Designing a minibinder for a putative quinol monooxygenase

The target is a putative quinol monooxygenase from Actinomycetes, possibly a single domain of the protein.

Target sequence: MLTAILDLSLRPDDLEASLATLREILVDTRAFPGCAGVEVLVDTTDPTHVVVFERWDSDEADAAYRAWRAGEGASGLGDLLAAPPTLTRFHTVD

Starting binder: DELEKKYKRLKKGMEEGLEELKKELEKKGDPKKASEIVELIKSFLEYLKNMKKALDAVLKVFEKKKKEEGAIGAIEWMIDILTNSAFQ

Here is the predicted structure of the unmutated complex.
């Protein structure tokens, strides 16, 4: 089980539209083989700060998904962002 | 059948890049890292073997990278994805 934490800084121009677009992007994420769930979190003190919590069955499932997004699955996520995103991956210990 | 053809095509391309990268790592005196990437790629290929959507996705992007950056560039990119490197 791998947890991927995607830390986003959204452009402040139109946050509702950005969140709607992000939700659309994540439909395909949730449907990709080996995805065990996705949560979208908004910072209570900064509405432009959004964290996407992704659960993957394996390192391989996560890697295949990232490969797909690098090719035909390109989502345009970068167009929503004020800064480059960060992705941190964790293995579940317990 | 079509799944098996795609798998063999990806496997061949990854083995080509892997062979080139192994030679570089052995020249730099890092045979442990060479062994680790061989096992990493083998494990990934085994995962993809029966996963139609994942295999198709990886094959398409790997071949694009190979065309743009050569076999070693493509395998380096794949290793970066597998080892939790930053987005490129």
């Amino acid at each position: 089980m791998l947890t991927a934490i995607l830390d986003l800084s959204l452009r402040p121009d139109d946050l509702e539209a950005s969140l709607a677009t992000l939700r659309e992007i994540l439909v395909d994420t949730r449907a990709f083989p080996g995805c065990a769930g996705v949560e979208v979190l908004v910072d209570t003190t900064d509405p432009t700060h959004v964290v996407v919590f992704e659960r993957w069955d394996s390192d391989e499932a996560d890697a295949a998904y990232r490969a797909w997004r690098a090719g035909e699955g390109a989502s345009g996520l970068g167009d929503l962002l004020a800064a480059p995103p960060t992705l941190t991956r964790f293995h579940t210990v317990d | 059948d079509e799944l098996e053809k795609k798998y063999k095509r990806l496997k061949k391309g990854m083995e080509e890049g892997l062979e080139e990268l192994k030679k570089e790592l052995e020249k730099k005196g890092d045979p442990k890292k060479a062994s680790e990437i061989v096992e990493l790629i083998k494990s990934f290929l085994e995962y993809l073997k029966n996963m139609k959507k994942a295999l198709d996705a990886v094959l398409k992007v790997f071949e694009k990278k190979k065309k743009e950056e050569g076999a070693i560039g493509a395998i380096e990119w794949m290793i970066d994805i597998l080892t939790n490197s930053a987005f490129q």

Every structure and binding effect described here is computed, not measured.

1. What does Y47E do? Tyr47, in the binder's second helix, rests against the target's Glu60 and Ala61. Result: Predicted affinity falls sharply, and the mutant cannot be placed reliably on the target. Glutamate probably hurts twice, removing a broad aromatic surface and putting negative charge near Glu60. The starting design remains the template.

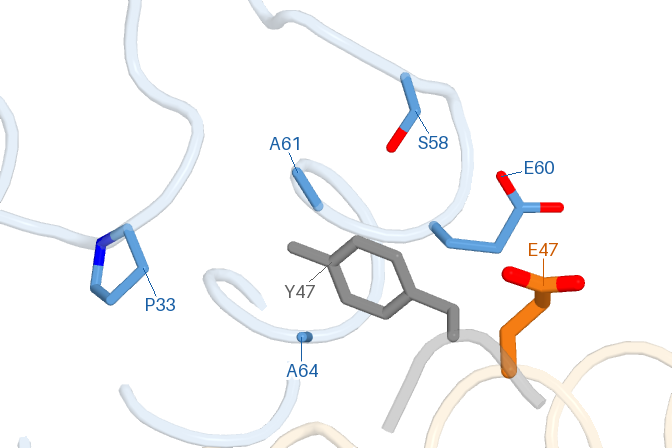
Y47E near the target's Glu60 and Ala61, with the old side chain gray, the new one orange and target residues blue. The close-ups each come from a single predicted structure, whose polar contacts are dashed; the text goes by what most predictions agree on, which may be fewer bonds.

2. How does I81G fare? Ile81, in the binder's fourth helix, contacts the target's Ala63 and Arg66, and its backbone hydrogen-bonds to Arg89. Result: The mutant is a much poorer predicted binder, with no dependable binding geometry. Glycine removes the hydrophobic side chain and tends to loosen helices, and either effect could be responsible.

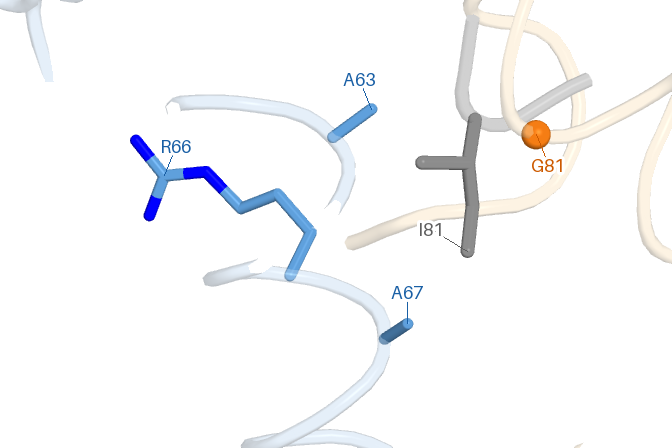
I81G beside the target's Ala63, Arg66 and Ala67.

3. What follows from K53Q? Lys53, in the binder's third helix, lies against Phe32 and Pro33 in a target loop. Result: The mutation is predicted to be tolerated, with essentially no change, and the template stays. Gln53 keeps the contact with Pro33 but not Phe32, suggesting that neither the positive charge nor the Phe32 contact is essential.

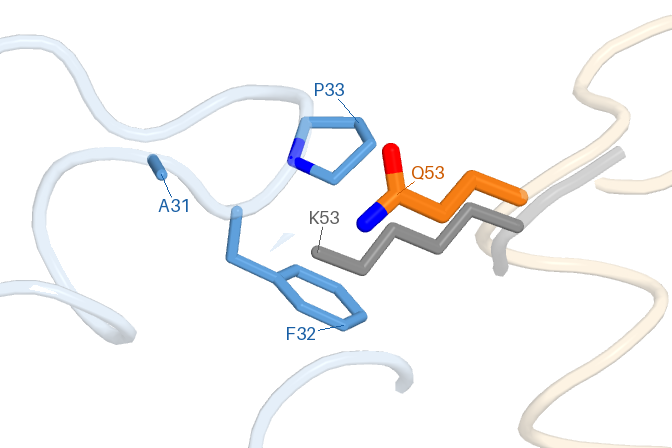
K53Q next to the target's Ala31, Phe32 and Pro33.

4. What happens with N84D? Asn84, in the binder's closing loop, leans on the target's Arg89 and hydrogen-bonds to it. Result: Predicted affinity falls, and the bound arrangement becomes uncertain. Aspartate might seem a natural partner for arginine, but it lacks asparagine's hydrogen-bond donor and is costlier to withdraw from water, which may outweigh the attraction.

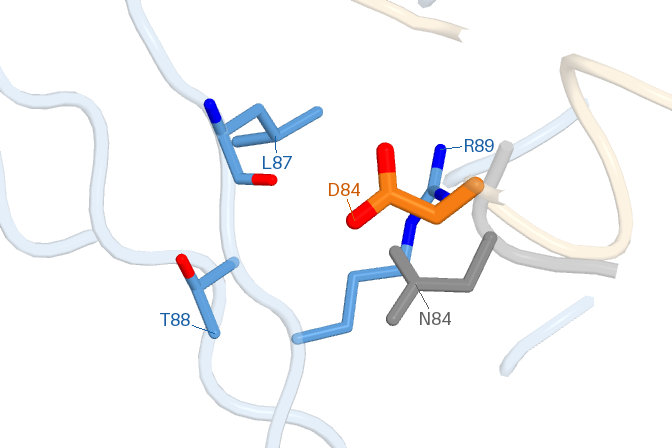
N84D alongside the target's Leu87, Thr88 and Arg89.

5. How does A57E affect the design? The binder's Ala57, in helix three, sits against the target's Trp68. Result: The change is predicted to be severely damaging, and no convincing complex emerges. A methyl group can nestle close to an indole ring, whereas glutamate likely crowds it and brings charge into a nonpolar spot.

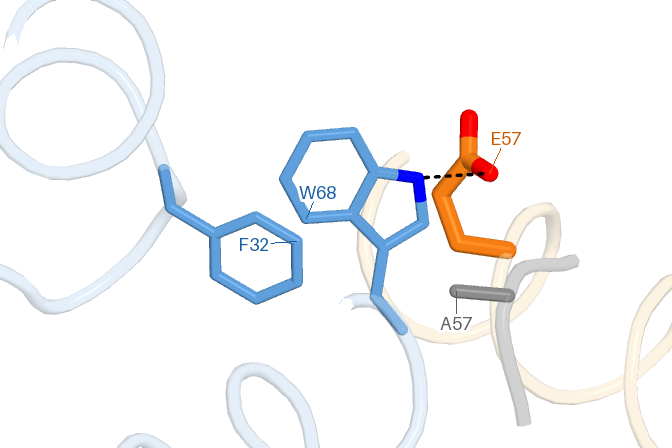
A57E with the target's Phe32 and Trp68.

6. Where does F44I lead? Phe44, in the binder's second helix, covers the target's Glu60 and Ala63. Result: The mutant scores far below the template in predicted binding and has no reliable docked position. Isoleucine is hydrophobic too, but its shorter, branched shape probably cannot reproduce the ring's flat contact with the target helix.

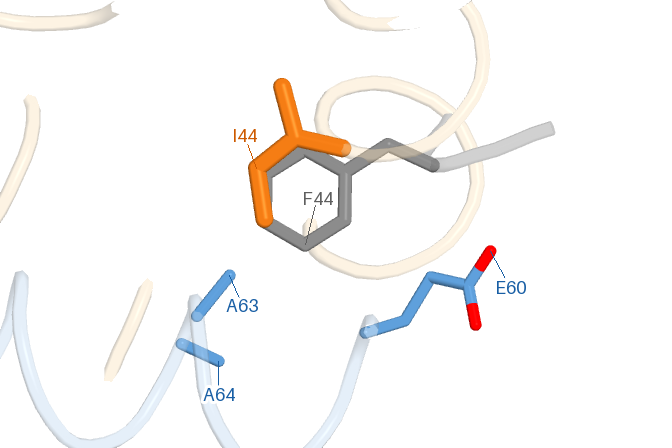
F44I facing the target's Glu60, Ala63 and Ala64.

7. And what about F44L? This puts leucine in place of the same binder ring over the target's Glu60 and Ala63. Result: Again predicted affinity drops steeply, leaving the placement unresolved. Leucine suits helices better than isoleucine, so their shared loss points to the size or flatness of phenylalanine as the likely requirement.

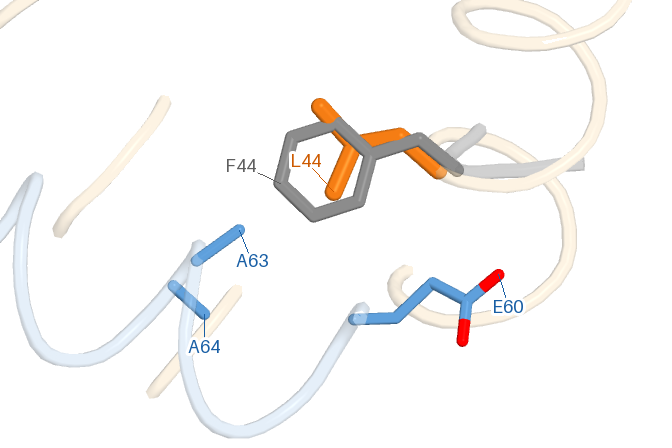
F44L facing the target's Glu60, Ala63 and Ala64.

8. What is the effect of Y47F? The mutation removes only the hydroxyl from the binder's Tyr47, which lies on the target's Glu60 and Ala61. Result: This is a poorer predicted binder, without a trustworthy pose, though the loss is smaller than with glutamate. The ring probably provides part of tyrosine's value and the hydroxyl the rest, although no hydrogen bond to the target is seen for it.

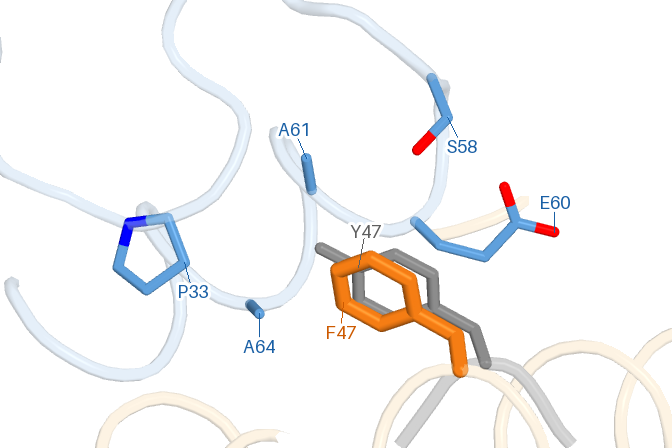
Y47F near the target's Pro33, Ser58, Glu60 and Ala61.

9. How does V58H turn out? Val58, in the binder's third helix, meets the target's Ala64. Result: Histidine is predicted to be highly damaging, and the model finds no credible way to dock the mutant. Alanine lets a neighboring helix approach closely, so a larger, more polar ring may simply not fit.

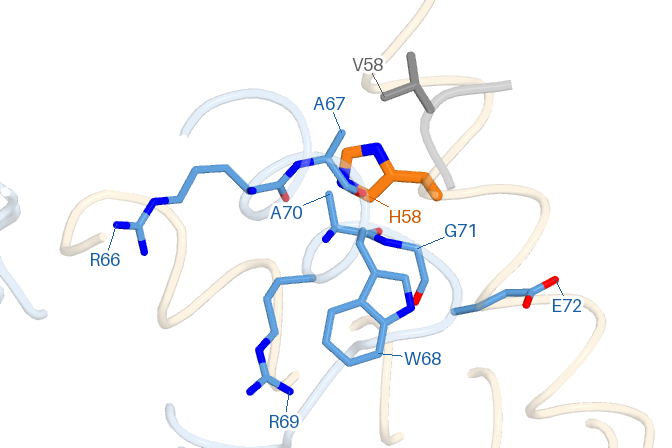
V58H laid onto the earlier design's pose, with target residues Arg66 through Glu72.

10. What comes of I81D? Aspartate replaces the binder isoleucine that touches the target's Ala63 and Arg66 and bonds through its backbone to Arg89. Result: Predicted affinity falls a long way, and the complex is poorly defined. The nearby arginines evidently do not compensate. Like glycine, aspartate offers little hydrophobic surface and is a weak helix former, which may explain both outcomes.

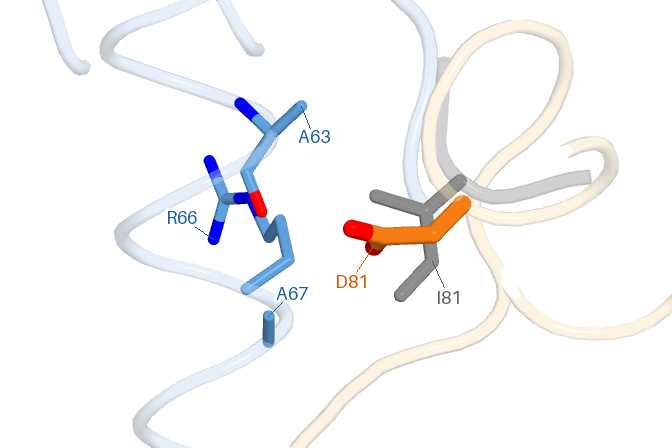
I81D beside the target's Ala63, Arg66 and Ala67.

11. What does Y47K bring? A positive charge takes the place of the binder's tyrosine against the target's Glu60 and Ala61. Result: The mutant scores well below the template in predicted binding, and its position on the target is unclear. Lysine could in principle pair with Glu60, but with both charges faring so badly, the missing ring looks like the main problem.

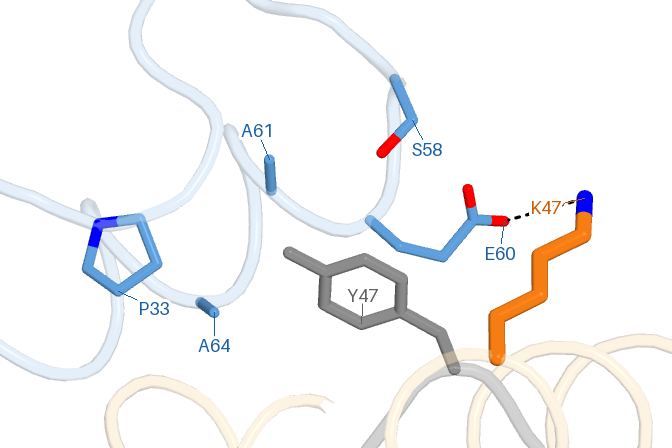
Y47K near the target's Ser58, Glu60 and Ala61.

12. How does L82M play out? Leu82, in the binder's fourth helix, touches the target's Ala63. Result: Predicted affinity rises greatly, and this mutant becomes the template. Met82 still touches Ala63, while the binder's Trp77 loses contact with Ala67, Ile81 leaves Ala63, and Asn84 gives up a hydrogen bond to Arg89. These contacts do not explain the gain, though flexible, unbranched methionine may let the helix settle more comfortably.

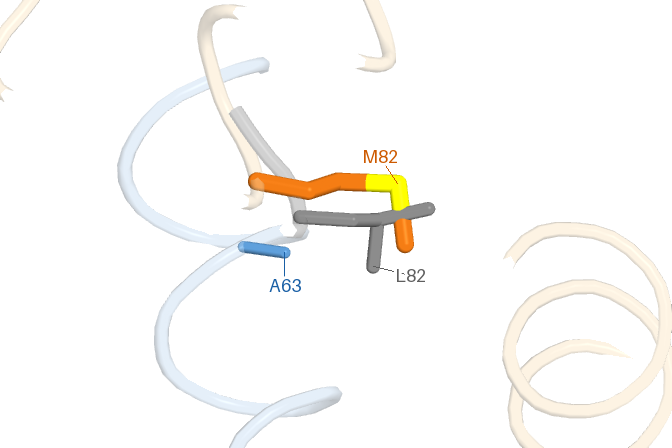
L82M against the target's Ala63.

13. What does Y47F do alongside Met82? The binder's Tyr47, resting on the target's Glu60 and Ala61, again loses its hydroxyl. Result: The mutant is a far poorer predicted binder than the new template. Phe47 keeps tyrosine's partners, but the binder's Lys53 comes away from Phe32 and its Val61 from Ala70. The hydroxyl may help set how the whole binder sits.

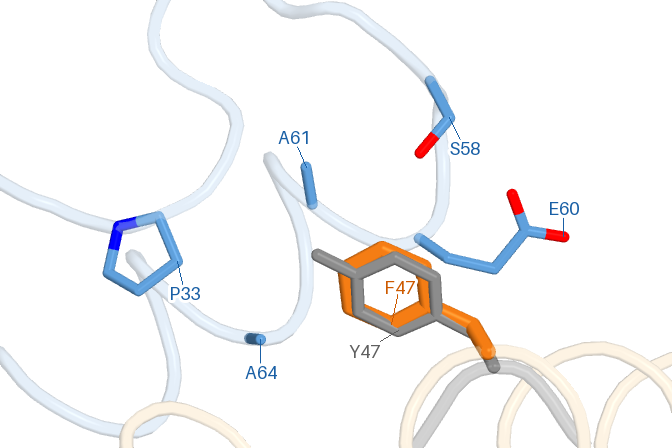
Y47F in the Met82 design, near the target's Pro33, Glu60 and Ala61.

14. Where does K53R leave the design? Arginine replaces the binder lysine lying against the target's Phe32 and Pro33, preserving the charge. Result: The swap is predicted to be advantageous and joins Met82 in the template. Arg53 touches the same residues. Since uncharged glutamine made little difference earlier, the benefit may come from shape, with the flat guanidinium group covering these rings better.

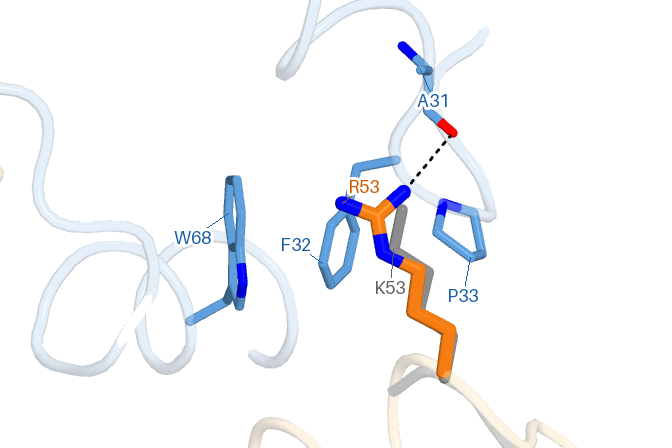
K53R with the target's Ala31, Phe32, Pro33 and Trp68.

15. What is the outcome of I75L? Ile75, in the binder's fourth helix, has no lasting contact with the target. Result: Predicted affinity falls, so isoleucine stays. Leu75 has no lasting target contact either, and the interface offers no explanation. The different branching may disturb the binder's own packing.

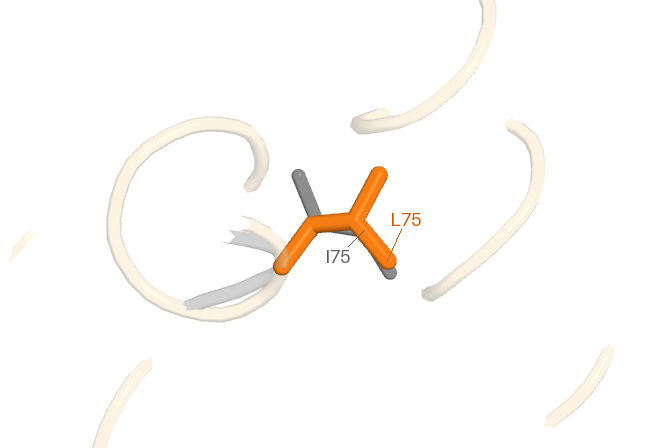
I75L, with no target residue close enough to be drawn.

16. What does A54S do? Ala54, in the binder's third helix, only grazes the target's Phe32 and Ala64. Result: The mutant is a better predicted binder, and the mutation is kept. Ser54 brushes Pro33 as well, while the binder's Ser43 loses its hydrogen bond to Glu60. Serine may fill a small gap, but such light contacts leave the cause uncertain.

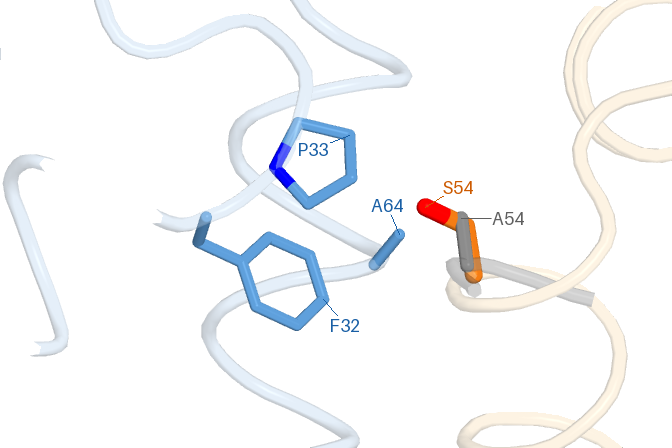
A54S among the target's Phe32, Pro33 and Ala64.

The best design carries K53R, A54S and L82M. It scores far above the start in predicted binding, and its interface is modelled with confidence.

Final binder: DELEKKYKRLKKGMEEGLEELKKELEKKGDPKKASEIVELIKSFLEYLKNMKRSLDAVLKVFEKKKKEEGAIGAIEWMIDIMTNSAFQ

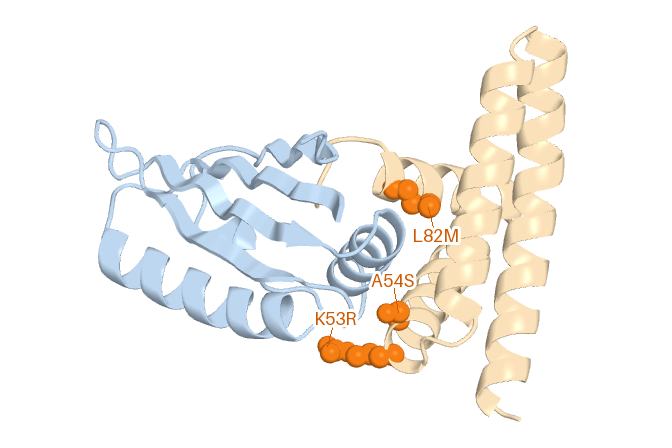
The final complex, with the target pale blue, the binder pale orange and the side chains that differ from the start as orange spheres.

For this target, the predictions favor close-fitting, largely nonpolar cover over the alanine-rich helix running from Glu60 to Ala70. On the binder, that means phenylalanine at 44 over the target's Glu60, Ala63 and Ala64, and tyrosine, hydroxyl included, at 47 against Glu60 and Ala61. Compact Ala57 and Val58 suit the target's Trp68 and Ala64, while Ile81 lies along Arg66 and methionine at 82 is preferred against Ala63. By the target's Phe32 and Pro33, the models favor arginine at 53 and serine at 54.

The final model also has the binder's Lys60 in a salt bridge with Glu72, Val61 on Ala67, Trp77 on Ala70, Ser85 on Leu87 and Phe87 on Pro85, though none of these positions was varied. The binder's Ile81 and Asn84 make backbone hydrogen bonds to the target's Arg89.

The predictions argue against aliphatic replacements at binder position 44, bulky polar groups at 57 or 58, glycine at 81, and leucine at 75, away from the interface. They also discourage adding a charge just because the target has an opposite one nearby: lysine at 47 and aspartate at 81 or 84 all lower predicted affinity.